Side-chain preferences of a minibinder against a core-binding domain protein

A lysine projects from a target helix beside the exposed edge of a β-strand, offering both a positive charge and a hydrocarbon stem. It belongs to a core-binding (CB) domain-containing protein from Streptosporangiales, of which this sequence may be a single domain.

Target: MPGGPSGHSSRRTFQPRDVLGRLELRSVVTSIDTRRDPLTKILVGTYEGSIYEEGDGYTGALSLGFGPDGKRKRLKRKGRTKAEVKSKLKEAVEELDKGVKTDRNYYVRDAVEDWLAAFAKTGKSSNTNEVYRSLADHQLIPFIGRTRLKKLTADDVETWLNGRAERLTSSSLGIVHSILKRSIRRAARHDRIGRNVAELVNTPDGKPCASPRSVET

Starting minibinder: MMRFDWSDFRDFNDLIRFVYNELEEFMKEKGVSEGTAWVRLRGKVYKFTLERLSNGLYMLEIEEYPDLNADEDEDPNEVEIFMSPASSQ

Predicted complex (target, then binder):
């Protein structure tokens, strides 16, 4: 018998009635009123939800539980068909299953801009802020800024750093790598990503410094 | 085909969990990534579609239909469950 989660697991076996089962299944299938669009309840991974008609198409909604503020969190996707909505919901849950809620249109440049804005409010000197802004604007964003954050790989970061190493001193290279690491770390704290791939890459050596008093500090 | 009394379940969510678990085991035994279960209860037919996704996650879809051929003399507590691999209809 089915029971509570701690005391009972009711596992029933199928009867070996392949022929009779097919006959009975066909009878059940023909009894369904397919002229009506059914109400659809769904479960994707651990998330419960539904798909319903809305306007000229369908909307799928999943309950994500409650956030830190105690409010319900929901995820919605729209499509012209139920199949399109189901596909979008599967993709969204697959991303959530990686342990982080991600914004699929959140780019590396967005993480860097958000971090720079937050860093500017820490009361650091305007000279330090200008150095960080300059390195981000000229050495980071033009090369990897248009990469979606969830698509950024350790190989991408390594390739970028190796390319910058041909142009930057080791000191400047370390700073720009730190900008990326801190930006992604902040994004992870705001539930945009589950893994900081920039932390997986060692900073390579940059160009030898002809003058130790470069502008990158 | 499986038959139960409704009292075998605490509520509809308990029935859902039972059908999910049974359909998952059925799919494993048949070696398929999608399976269907039909549940007749109280003049309705519930179509469960279970699909195995990447990395071991599942998607369950439950559709509710009126049962056009429900017999007025049927026991209102009878639950019938049919399962098949990868929908044939």

All structures here are computed models, and all binding outcomes are predictions rather than measurements. The lysine, target Lys86, is flanked by Lys82 and Lys90, and the binder's fourth strand pairs with target Lys41, Leu43 and Gly45 alongside. Mutations are made in the binder, and each variant is compared with the working design, the best so far.

Against the target, the E61M/D67I variant is predicted to perform better than the starting design. Met61, in the fourth strand, gives up the glutamate's salt bridges to target Lys82 and Lys86 but still lies against Thr40 and Lys86, while binder Glu51 takes over the bridge to Lys86. Loop residue Ile67 loses the aspartate's hydrogen bond to target Ser31. Nonpolar contact may compensate, though neither mutation can be credited alone. Both are carried forward.

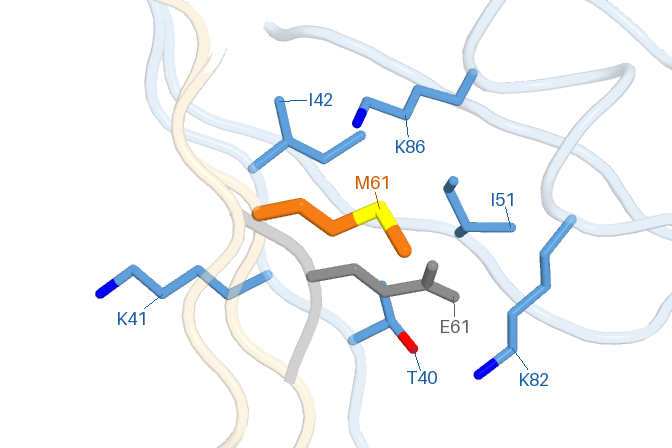
E61M near target Thr40, Lys82 and Lys86, with the old side chain gray, the new one orange and target residues blue. Throughout, dashed lines are the polar contacts of just the one model drawn; the text counts only contacts that most of the models share.

With M2Q/R3D in place, predicted binding stays level. In this first strand, position 2 makes no lasting contact either way, and Asp3 loses only the arginine's faint touch on target Gln15. The working design stands.

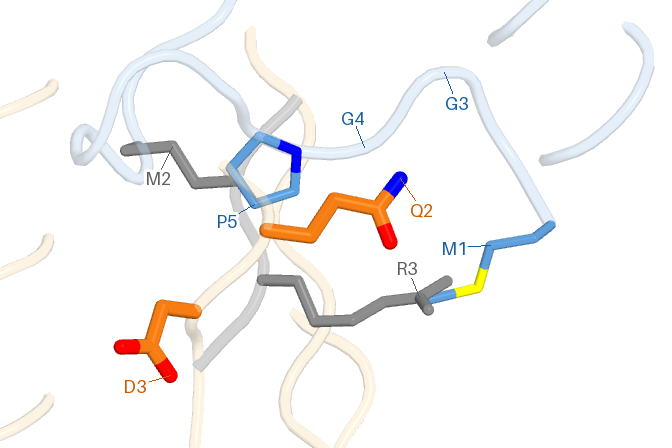
M2Q/R3D near target Met1, Gly3 and Pro5, with the old binder superposed on the new pose.

In the D8Q/L60M variant, the modelled interaction is preserved. Loop position 8 remains clear of the target. Met60, in the fourth strand, loses the leucine's packing against target Leu43 but keeps the backbone hydrogen bond, which probably matters more. Neither mutation is retained.

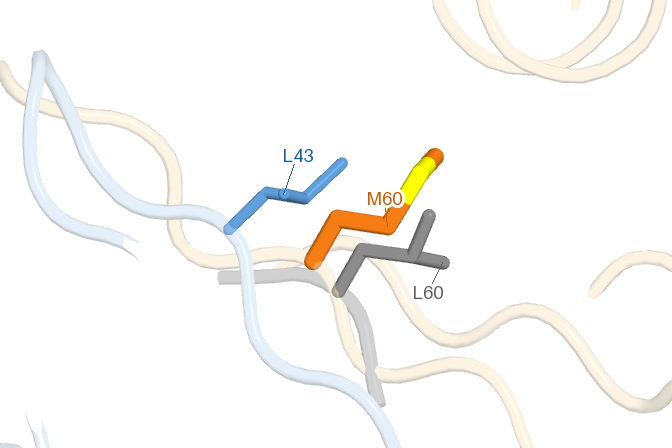
L60M beside target Leu43.

The M2D/L53F/M59Y variant is predicted to perform worse than the working design. Asp2 gains contacts with target Phe14 and Arg17. However, Phe53, in the third strand, loses the leucine's contacts with target Val93 and Glu94, and Tyr59, in the fourth, loses the methionine's with Leu89 and Lys90. Binder Ser54 also stops hydrogen bonding to Glu94. A looser fit along the target helix plausibly explains why this variant is set aside.

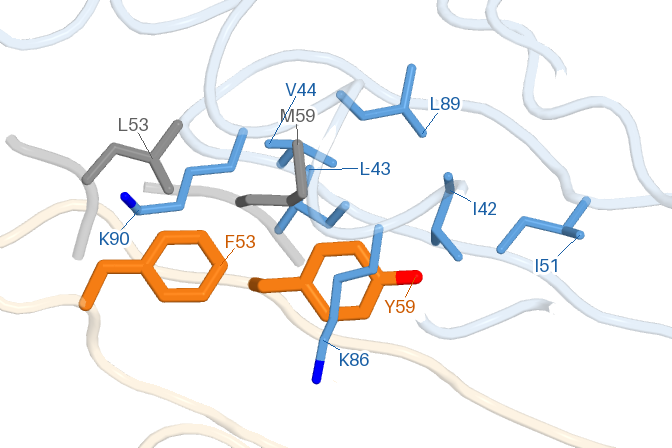
L53F and M59Y near target Val44, Lys86, Leu89 and Lys90.

With E51R/E63H in place, predicted binding falls sharply, and the binder cannot be placed reliably. Glu51, in the third strand, had formed salt bridges with target Lys86 and Lys90, and Glu63, in the fourth, with Lys82. Removing both acids and adding an arginine probably turns attraction into repulsion, although the two effects are not separated. The variant is discarded.

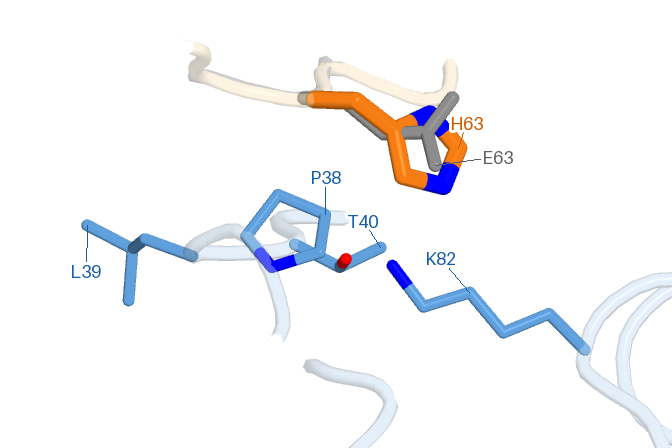
E63H near target Pro38, Thr40 and Lys82, with the variant superposed on the earlier pose.

In the M59F variant, the modelled interaction is strengthened. Phenylalanine keeps the methionine's contacts with target Val44, Lys86, Leu89 and Lys90 and also reaches Ile42. Aliphatic side chains and lysine stems line this pocket between strand and helix, and a rigid nonpolar ring appears to fill it more fully. Phe59 joins the working design.

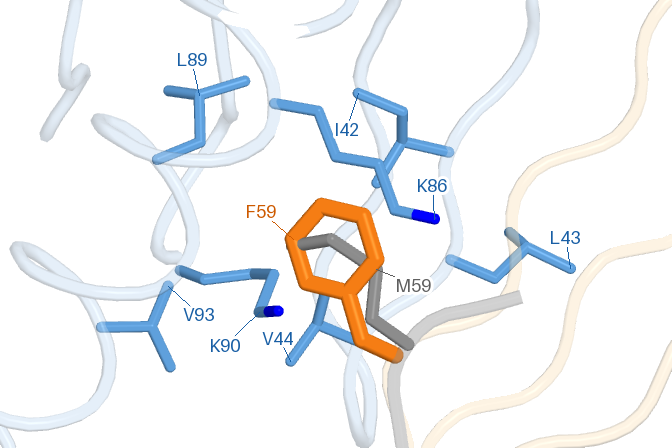
M59F among target Ile42, Val44, Lys86, Leu89 and Lys90.

Against the target, the E63R variant is expected to do worse than the working design. Arginine still rests on target Thr40 but leaves Pro38, and the salt bridge to Lys82 gives way to neighbouring positive charges. This single mutation suggests that the charge at position 63 matters, and Glu63 stays.

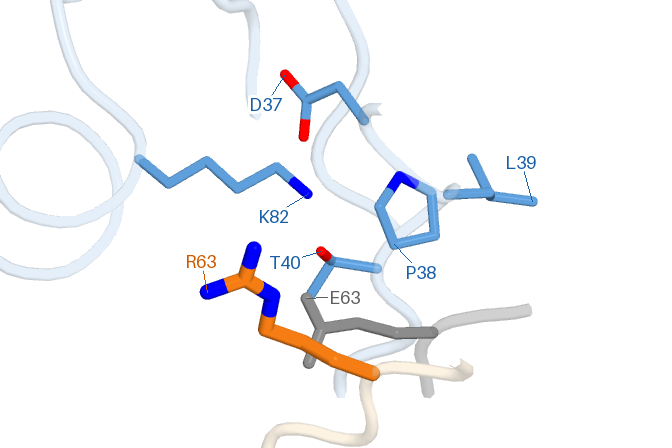
E63R near target Pro38, Thr40 and Lys82.

With L53R/Y65L in place, predicted binding drops steeply, and no dependable arrangement of the complex emerges. Leu53 had covered target Lys90, Val93 and Glu94, while Tyr65, in the fourth strand, had lain against Ile32 and Pro38. Arginine may be repelled by Lys90, and leucine may cover less surface than the ring. Either could be responsible, and both are dropped.

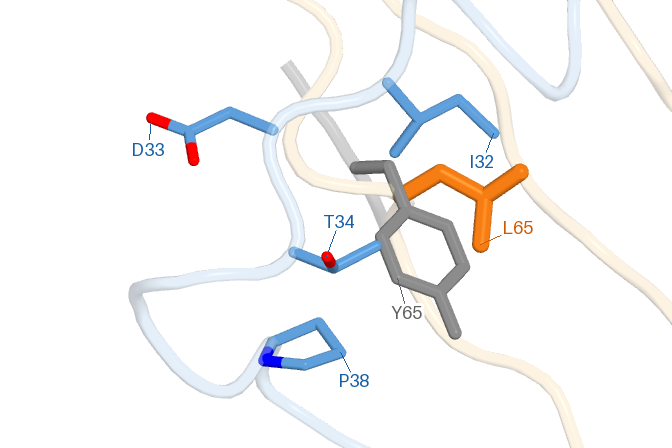
Y65L near target Ile32 and Pro38, with the variant superposed on the earlier pose.

In the L68V variant, the computed interaction is maintained. This loop residue keeps its backbone hydrogen bond to target Ser31 and its packing along Ser31, Ile32 and Asp33. The shorter side chain seems sufficient but offers no advantage, so Leu68 remains.

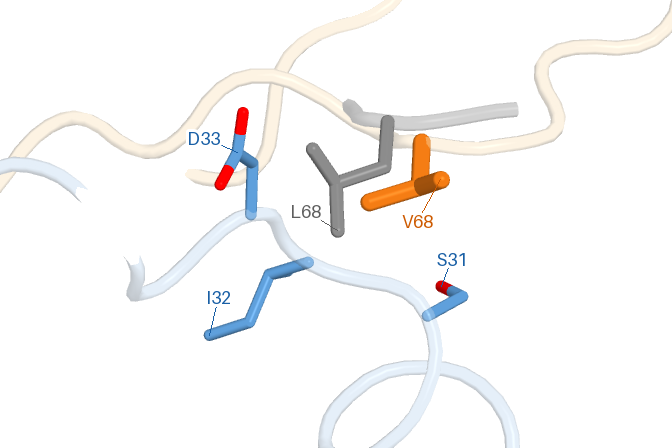
L68V beside target Ser31, Ile32 and Asp33.

The I16V variant is predicted to perform on par with the working design. Ile16, in the first helix, only grazes target Leu43, so little is lost when valine falls short of it. Binder Tyr58 regains a backbone hydrogen bond to target Gly45 without evident benefit, and the mutation is not kept.

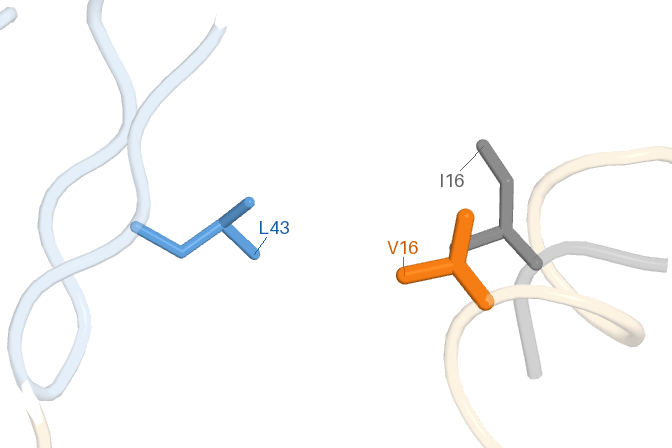
I16V near target Leu43.

With L60F/E63D in place, predicted binding falls. Phe60 retains both the backbone bond and the packing with target Leu43. Asp63 keeps the salt bridge to target Lys82 and adds a hydrogen bond to Thr40, but no longer reaches Pro38. The shorter acid or the bulkier ring may fit less well, though the contacts do not settle which. The working design is unchanged.

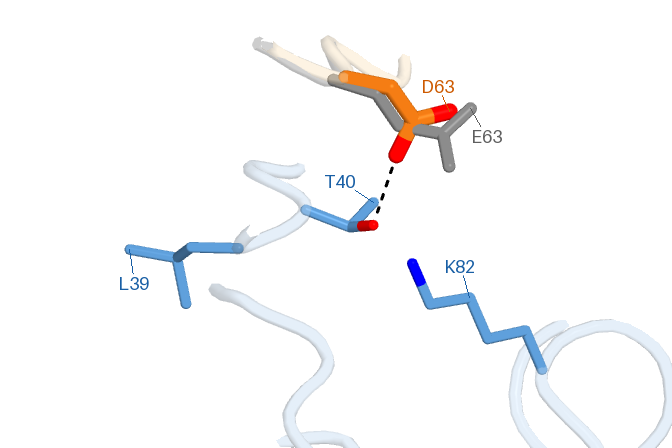
E63D near target Thr40 and Lys82, with the old binder superposed on the new pose.

In the S54P/N55S/E74Y variant, the modelled interaction is strengthened. Pro54 gives up the serine's hydrogen bonds to target Glu94, but Ser55 takes them over, through backbone and side chain, while keeping the asparagine's contact with Asp97. Proline may stiffen this loop. In another loop, Tyr74 brushes target Arg26, where glutamate had no lasting contact. Their separate contributions are unknown, and all three are carried forward.

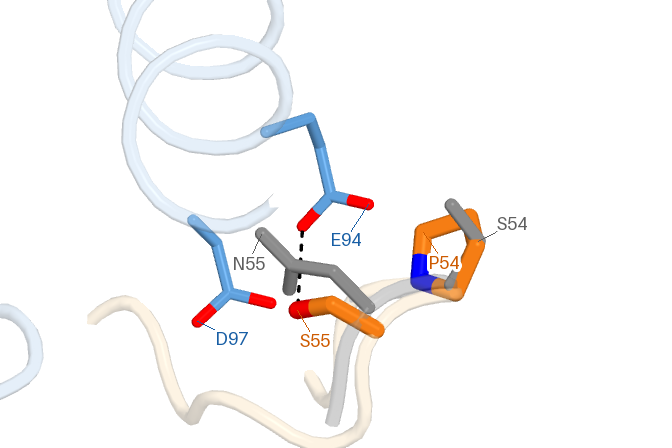
S54P and N55S near target Glu94 and Asp97, with the old binder superposed on the new pose.

Against the target, the L60V variant is expected to match the working design. Valine, well suited to β-strands, keeps the backbone bond and the packing with target Leu43. Binder Arg40 moves away from the like charge of target Arg26, to no clear gain. Leu60 stays.

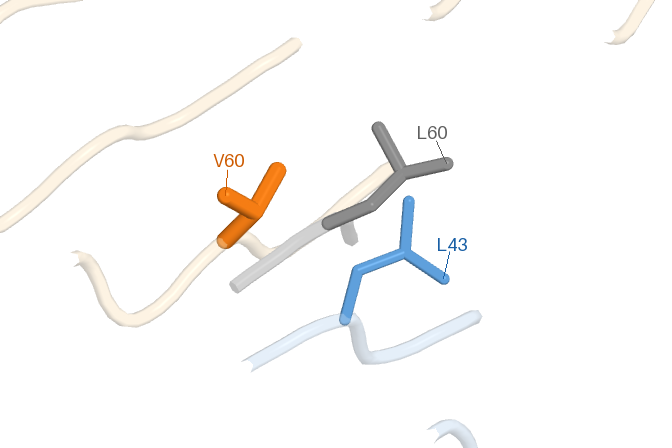
L60V beside target Leu43.

With F59Y in place, predicted binding falls sharply. The ring still meets target Ile42, Val44, Lys86 and Lys90 but loses Leu89, as Tyr59 did earlier. Since the only chemical difference is a hydroxyl, the pocket probably lacks either room or a hydrogen-bonding partner for it. Phe59 is retained.

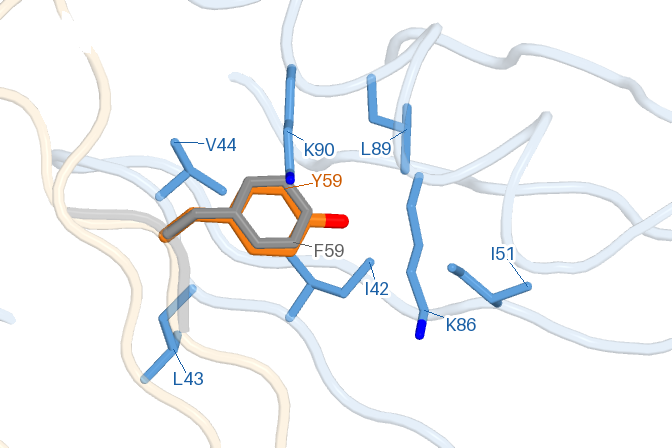
F59Y among target Ile42, Val44, Leu89 and Lys90, with the old binder superposed on the new pose.

In the I16V/L60V variant, the computed interaction is preserved. Val16 lightly touches target Leu43 but no longer Lys41, and Val60 keeps the leucine's contacts with Leu43. Small gains and losses elsewhere appear to cancel. Each mutation was also neutral alone, and neither is adopted.

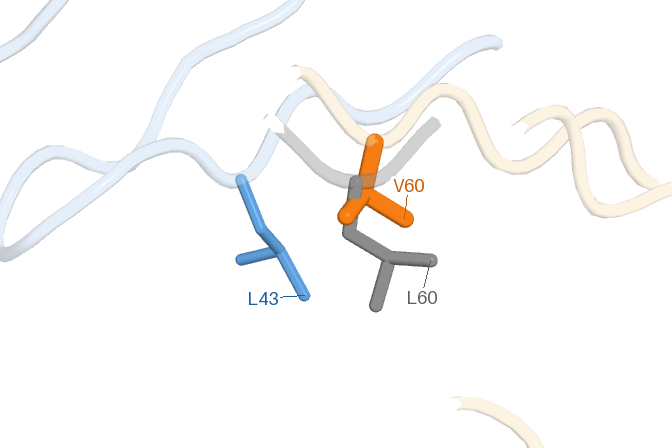
L60V next to target Leu43.

The F82Y variant is predicted to perform about as well as the working design. In the fifth strand, the ring leaves target Gln15 and Pro16 and only skims Phe14 and Leu25. This contact seems to contribute little, and Phe82 remains.

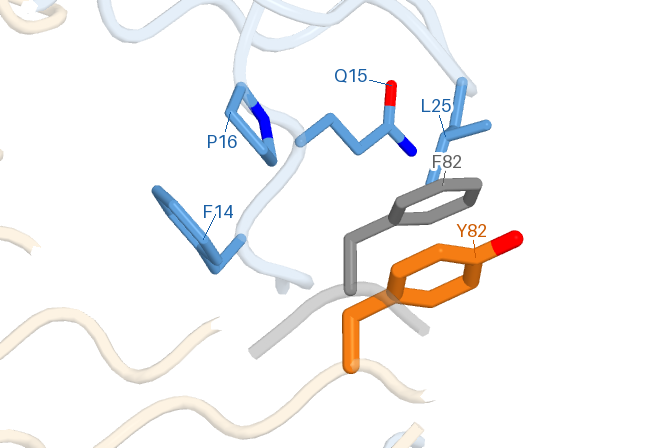
F82Y near target Phe14, Gln15, Pro16 and Leu25.

The best design overall carries S54P/N55S/M59F/E61M/D67I/E74Y. It is predicted to bind far better than the starting design, and its interface is modelled with confidence.

Final design: MMRFDWSDFRDFNDLIRFVYNELEEFMKEKGVSEGTAWVRLRGKVYKFTLERLPSGLYFLMIEEYPILNADEDYDPNEVEIFMSPASSQ

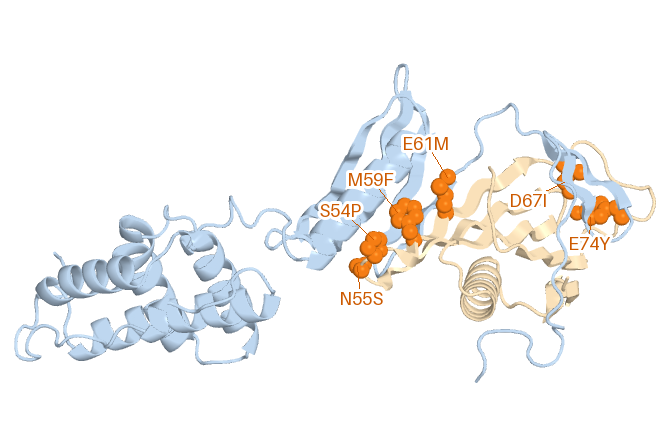
The final complex, with the target pale blue, the binder pale orange and side chains that differ from the start as orange spheres.

The predictions favor a binder that pairs its backbone with target Leu39, Lys41 and Leu43 and places phenylalanine at position 59, in the pocket formed by target Ile42, Val44, Lys86, Leu89 and Lys90. They favor glutamates at binder positions 51 and 63 to meet the target's lysines, with methionine accommodated between them at 61. On less direct evidence, they favor leucine at 53, tyrosine at 65 and a Pro54–Ser55 loop that donates hydrogen bonds to target Glu94. Binder positions 16, 60 and 68 tolerate valine, and position 82 tolerates tyrosine. The changes to avoid are a hydroxyl on the ring at 59 and positive charge facing target Lys82 or, probably, Lys86 and Lys90.